# A minibinder interface on a TSG101-like protein

A glutamine sat near the middle of the site, its polar amide surrounded by the hydrocarbon of isoleucine, valine and leucine. It belonged to the target, tumor susceptibility gene 101 protein-like from Neoheterodontei, against which a 63-residue helical minibinder was varied. All structures and effects on binding described here came from computation rather than experiment.

Target sequence: MSSYEPFLRSSLQKYKHPDVAKFDILNAITIFGDLVPKYDEFGFEDGSTKMLVLLDGTIPVTYQGKGYNIPILVCLLDSHPNSPPIVFVKLSSNMLIRPGQNVQQNGKVNLQYLREWKYPNYNLLGMIQMLVIAFGEQPPLYSRPQPQPALTGGEVFGRTK

Starting binder: SPEEKLEKFFSNPIFLRFLKDKIRKNPEEVYRQLLRIFSGFVSEEEFEKIYEERLKEYLKRLQ

That glutamine, Q129, shared a target helix with M130, V132, I133 and E137. Target I31 and F32 lay to one side, Y113, E116, N121 and Y122 formed another edge, and strands carrying P60 to N69 bordered the site.

The binder initially set F9 of helix 1 against target I31 and Q129, and F15 and F18 of helix 2 against M130. From helix 3, its I37 met target F32 and V132, while its R36 reached the strands. Each variant was compared with its parent, the best design up to that point. Mutations always refer to the binder.

## Helix 2 and the surroundings of Q129

The variant I14V/F38Y was predicted to bind more tightly than the starting design. Binder F38 had made no steady contact, whereas Y38 lay against target I31 and hydrogen-bonded to Q129, a pairing suited to a ring with a polar tip. The smaller V14 kept target N121 and Y122 but lost Y113. Elsewhere, binder R17 gained a hydrogen bond to Y122 and I37 reached Q129, while K8 left N27 and L125. Both mutations were carried forward, with their separate contributions unresolved.

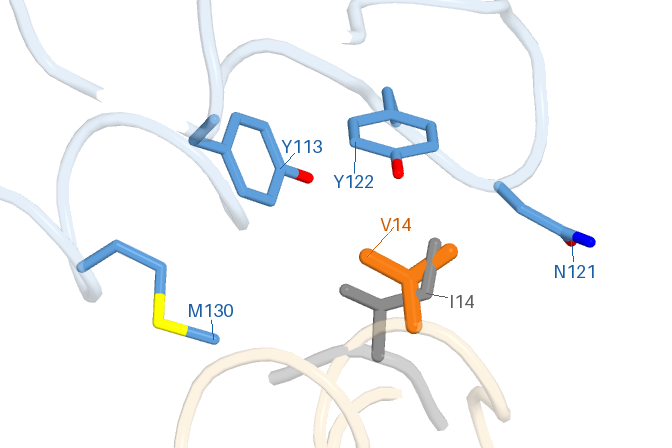
Binder mutation I14V beside target Y113, N121, Y122 and M130, with the old side chain in gray, the new one in orange and target residues in blue. In every panel, a dashed line is a polar contact in that particular model; only those that persist from model to model count as bonds in the text.

Under F15W/Q33K, computed binding was far worse. Binder F15 had rested on target M130, which the larger tryptophan only grazed. Q33 had hydrogen-bonded to the backbone of target T62 and contacted T62 and V132, but lysine merely brushed that region. The binder also lost its R17 bond to Y122 and its F18 contact with M130. Extra bulk, a charge near hydrophobic surface, or both may have unsettled the fit, and the parent was kept.

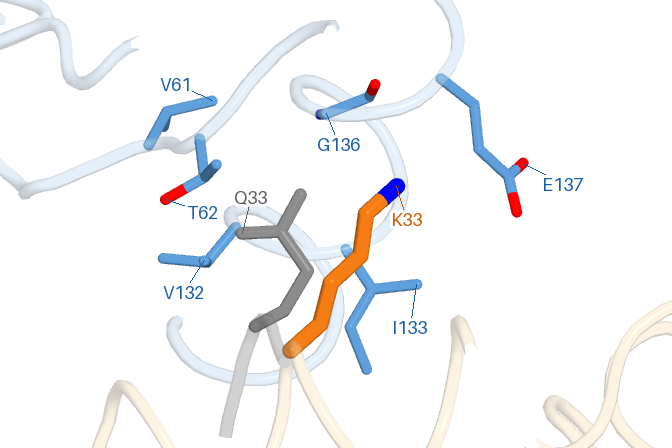
Binder mutation Q33K with target T62, V132, I133 and E137.

The predicted effect of L19N/I37F was a large reduction in binding. In the parent, binder L19 had covered target M130, and I37 had fitted against F32, Q129 and V132. The variant could not be placed reliably on the target and was dropped. A rigid ring may have been too large at position 37, although the short, polar asparagine could also have been responsible.

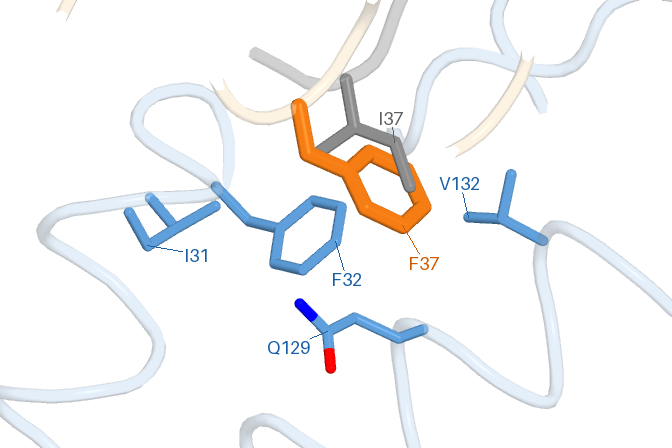
Binder mutation I37F among target I31, F32, Q129 and V132.

The K22N form was expected to grip the target far less tightly, and was also dropped. Binder K22 had laid its hydrocarbon stem along target I133 and formed a salt bridge with E137. Asparagine has neither that reach nor that charge, which plausibly explained why no dependable complex emerged from this single mutation.

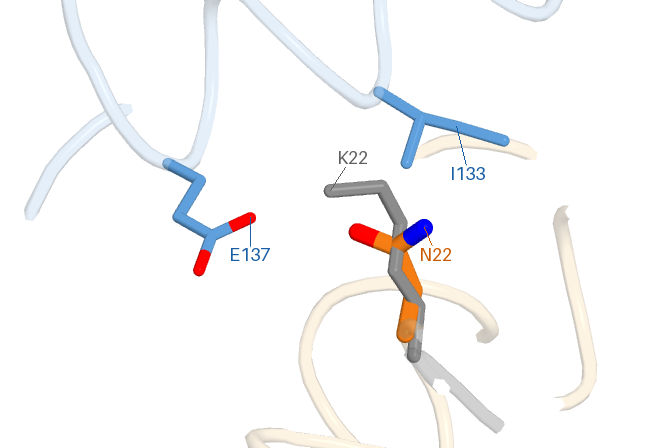
Binder mutation K22N next to target I133 and E137.

With P2A/F18L/F41H, the binder was predicted to be tighter than its parent. Binder H41 preserved the contact that phenylalanine had made with target I31 and added a hydrogen bond to its backbone. L18 gave up Y122 but still met Q112, Y113 and M130, while position 2 only skimmed I31 as either residue. Binder F15 also gained contact with Y113 and G126, and K22 lay closer against E137. The histidine bond was a plausible contributor, though it was not isolated, and all three mutations entered the parent.

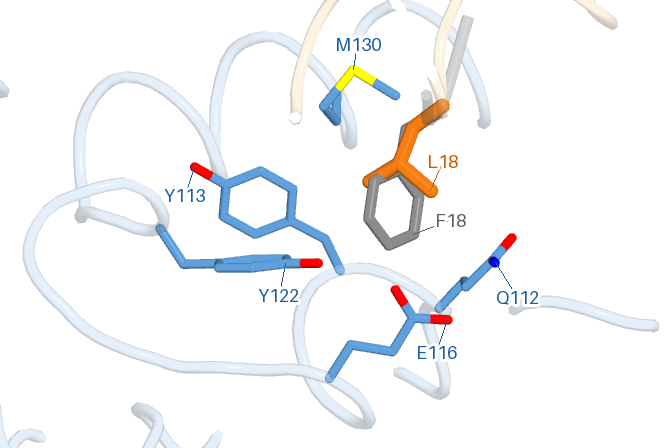
Binder mutation F18L with target Q112, Y113, Y122 and M130.

Under the reversion Y38F, modelled binding was far worse, so tyrosine stayed. Binder Y38 had contacted target I31 and Q129 and hydrogen-bonded to the latter, and without its hydroxyl the binder found no reliable orientation. This suggested that the glutamine amide needed a polar partner here. The starting design had been placed on the target with F38, however, so the strength of that dependence probably reflected the other mutations present.

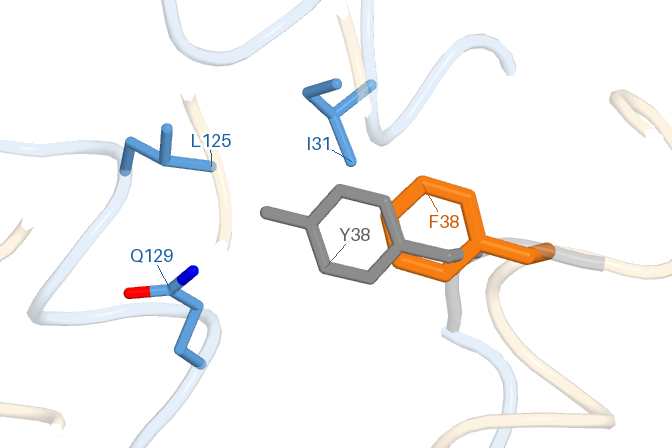
Binder mutation Y38F near target I31, L125 and Q129.

## The surface around I133

The computed effect of V30L/R32A/Q33A/I37V was an improvement in binding. Binder L30 reached target I133, whereas valine had made no steady contact. V37 retained F32 and V132 but withdrew from Q129. A33 gave up the glutamine's bond to the T62 backbone, and both new alanines made only glancing contact. Binder R36 exchanged a hydrogen bond to T62 for one to N69, while F15 lost Y113 and G126.

Smaller side chains may have let helix 3 settle while leucine covered more hydrophobic surface, but no single mutation could be credited. All four were retained, so the Q33 hydrogen bond was evidently dispensable in this combination.

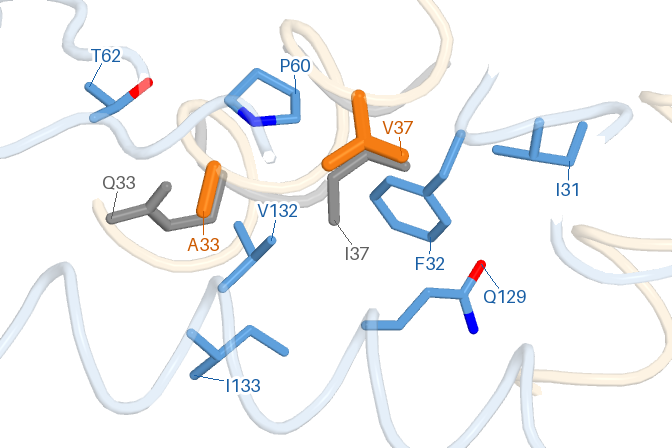
Binder mutations I37V and Q33A with target F32, T62, Q129, V132 and I133.

The L19Q form was predicted to hold the target more tightly and became the parent. Binder L19 had touched target M130 and I133; glutamine kept only M130, while binder L34 gained contact with Q129. These changes did not clearly explain the gain. Glutamine may have suited a partly exposed position, and its length distinguished it from the asparagine tried earlier alongside I37F.

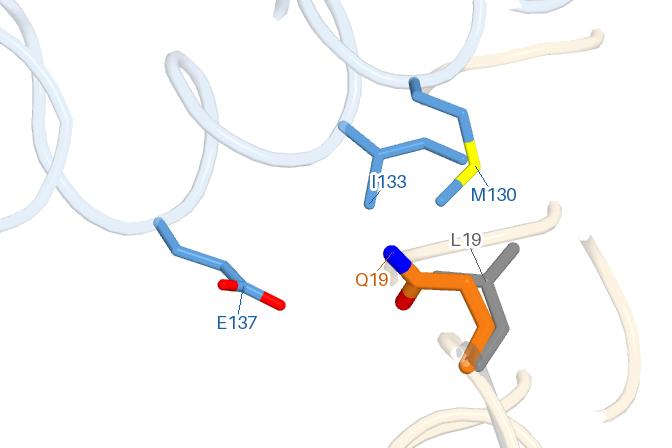
Binder mutation L19Q beside target M130, I133 and E137.

## The Y122 edge and the hydrophobic centre

The variant L16A/R17K/E29S was predicted to bind far more loosely than the parent and was discarded. Binder R17 had formed a salt bridge with target E116 and a hydrogen bond to Y122, of which lysine preserved only the salt bridge. Position 16 made no steady contact before or after, and S29 removed a negative charge near target E137, a change that would ordinarily help. Binder F9 also lost G126, and L34 lost Q129. The missing Y122 bond was one possible cause, as was poorer packing within the binder without L16.

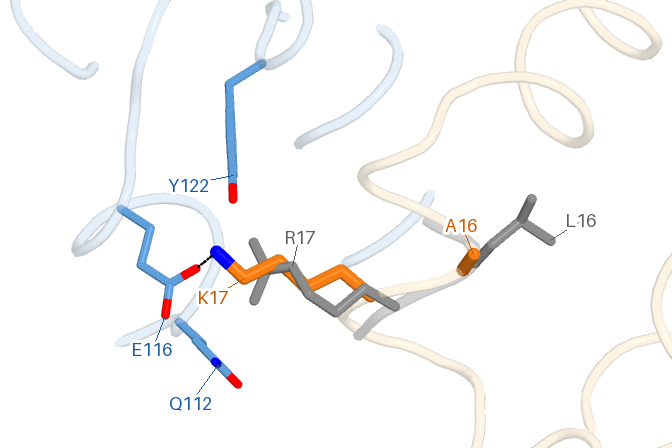
Binder mutations R17K and L16A with target Q112, E116 and Y122.

Under N12H/P13F/K22E/L30F, expected binding was far worse, and the parent stood. No credible complex was obtained. In the parent, binder N12 had hydrogen-bonded to the backbone of target N121, P13 had grazed that residue, and L30 had rested on I133; all three became bulkier. K22E also replaced the salt bridge to E137 with a likely repulsion. That agreed with the K22N result, although the four effects could not be separated.

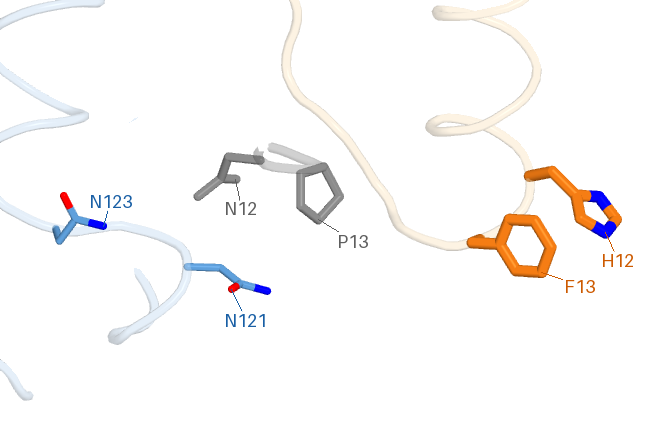
Binder mutations N12H and P13F near target N121 and N123, with the variant superimposed on the parent's pose.

The modelled effect of F9R/R17K/L30F/L34I was a large loss of binding, with no trustworthy placement, and none of these mutations was kept. Binder F9 had spanned target G126, Q129, M130 and I133, a largely nonpolar patch with no acid to compensate an arginine. L30 and L34 had both met I133, with L34 also touching Q129, so altering their shapes may have disturbed the same patch. The R17 links to E116 and Y122 were at stake as well.

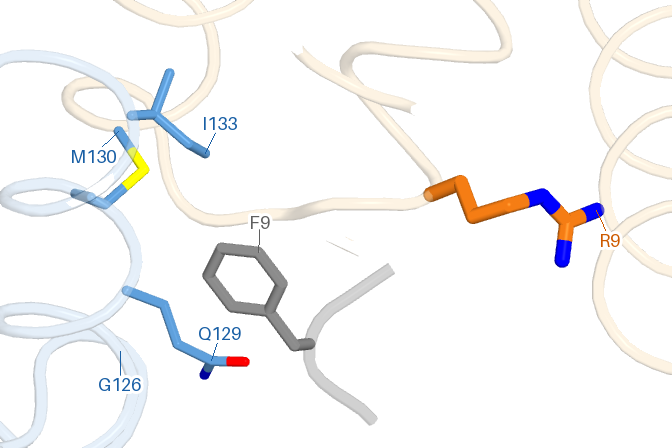
Binder mutation F9R with target G126, Q129, M130 and I133, with the variant overlaid on the parent's pose.

Carrying R17K alone, the binder was predicted to grip far less tightly, so arginine remained. Its complex could not be modelled with confidence, even though the charge was conserved. The broad guanidinium of binder R17 could engage target E116 and Y122 together, which a lysine's single amino group probably could not. This mutation might therefore have sufficed to impair both earlier variants containing it, leaving the effects of their other mutations uncertain.

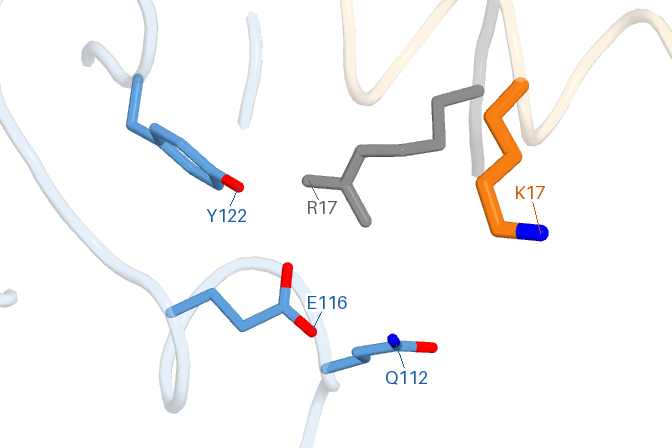
Binder mutation R17K beside target Q112, E116 and Y122, with the variant superimposed on the parent's pose.

## Helix 1 and the flanks of the site

The E3A variant was predicted to bind on a par with the parent and was not adopted. Neither glutamate nor alanine at this position in binder helix 1 made steady contact with the target, consistent with the charge mattering little.

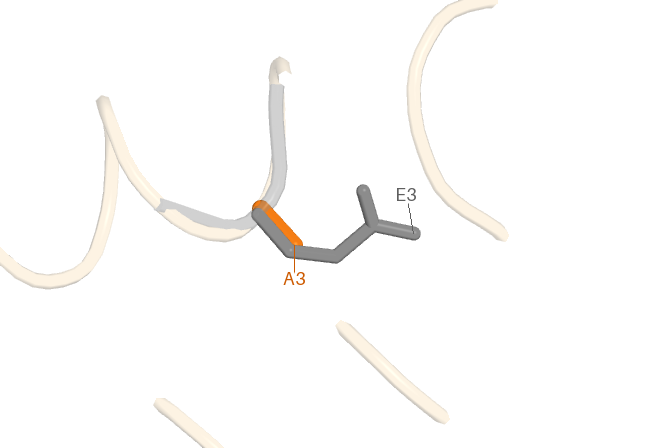
Binder mutation E3A, with no target residue close enough to be drawn.

Under V14L/V37R/H41M, computed binding was far worse, and the variant was set aside without a reliable bound structure. Binder V14 had by then fitted against target Y113, N121 and Y122, where leucine presented a different shape. V37R introduced a long, charged side chain at hydrophobic F32 and V132, and methionine could not reproduce the H41 bond to the I31 backbone. Any of these could have contributed, but both variants with a large residue at position 37 had now fared poorly.

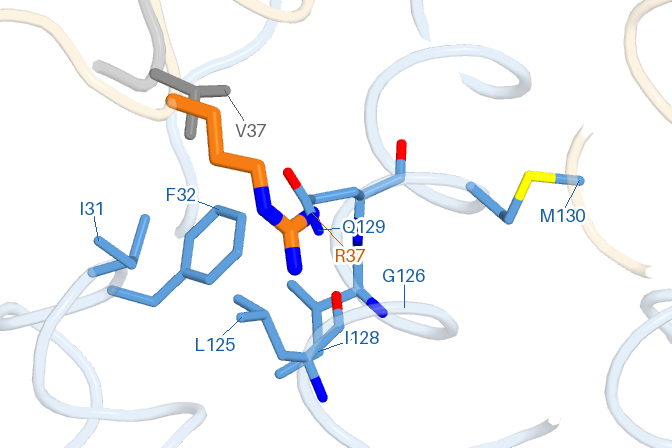
Binder mutation V37R among target I31, F32, L125 and Q129, with the variant overlaid on the parent's pose.

The predicted effect of L18A was a reduction in binding, so leucine was kept. Binder L18 had contacted target Q112, Y113 and M130, whereas alanine scarcely reached M130. The R17 salt bridge to E116 and the L34 contact with Q129 also disappeared. Since phenylalanine and leucine had both been accommodated, this position appeared to need enough hydrophobic bulk to fill the space and perhaps steady the neighbouring arginine.

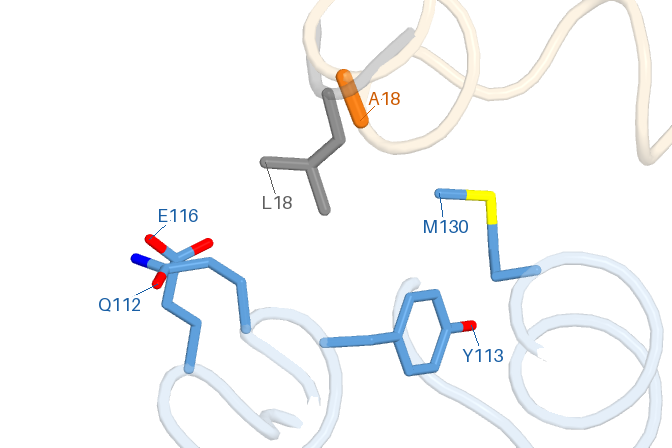
Binder mutation L18A with target Q112, Y113, E116 and M130.

The E7D form was expected to hold the target about as tightly as the parent, which remained unchanged. Shortening this acidic binder side chain preserved its charge, and neither version steadily engaged the target.

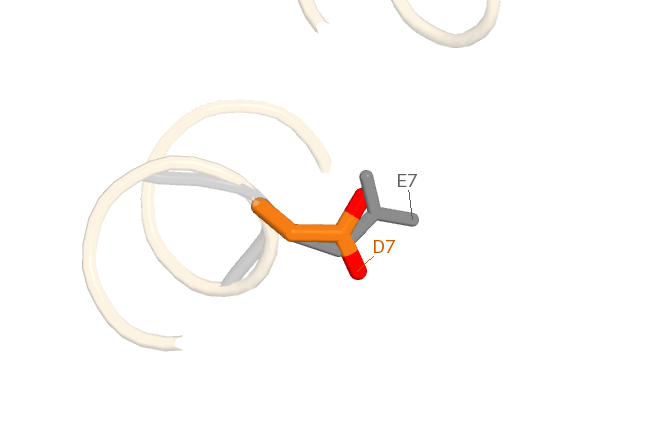
Binder mutation E7D, with no target residue near enough to be shown.

## The interface as a whole

The best design was the one produced by L19Q, which carried P2A/I14V/F18L/L19Q/V30L/R32A/Q33A/I37V/F38Y/F41H relative to the start. It was predicted to bind far better than the starting design, through a confidently modelled interface.

Final binder: SAEEKLEKFFSNPVFLRLQKDKIRKNPEELYAALLRVYSGHVSEEEFEKIYEERLKEYLKRLQ

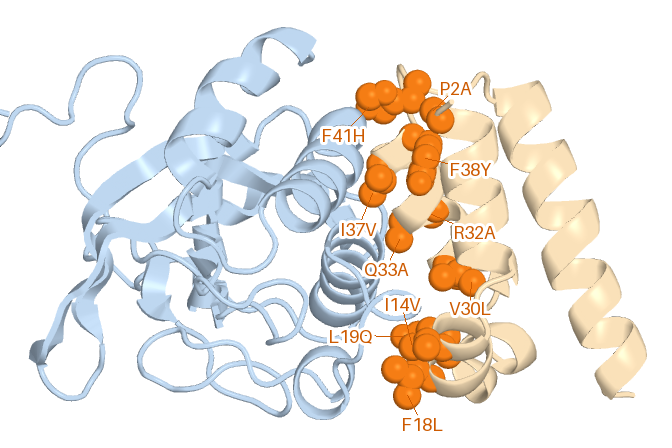
The whole final complex, with the target in pale blue, the binder in pale orange and side chains that differ from the start as orange spheres.

The predictions favored a hydrophobic centre secured by specific polar contacts. Single mutations gave the clearest evidence: binder position 38 called for a tyrosine hydroxyl toward target Q129, position 17 for arginine between E116 and Y122, and position 22 for a long, positive side chain across I133 to E137. Leucine was preferred to alanine at 18, against Y113 and M130, and glutamine to leucine at 19.

With less direct support, the models favored nonpolar F9, L30 and L34 around target I133, and compact valines at 14 and 37 against Y122 and F32, respectively. Binder N12, R36 and H41 supplied hydrogen bonds to the target backbone, while positions 3 and 7 tolerated the changes tried.

The predictions argued against removing the Y38 hydroxyl, substituting lysine for R17, shortening and neutralizing K22, or reducing L18 to alanine. More tentatively, because these changes came only in combinations, they disfavored an acid at 22, larger rings at 15 and 30, bulky residues at 37, and positive charges at 9 and 33 beside the target's hydrophobic surface.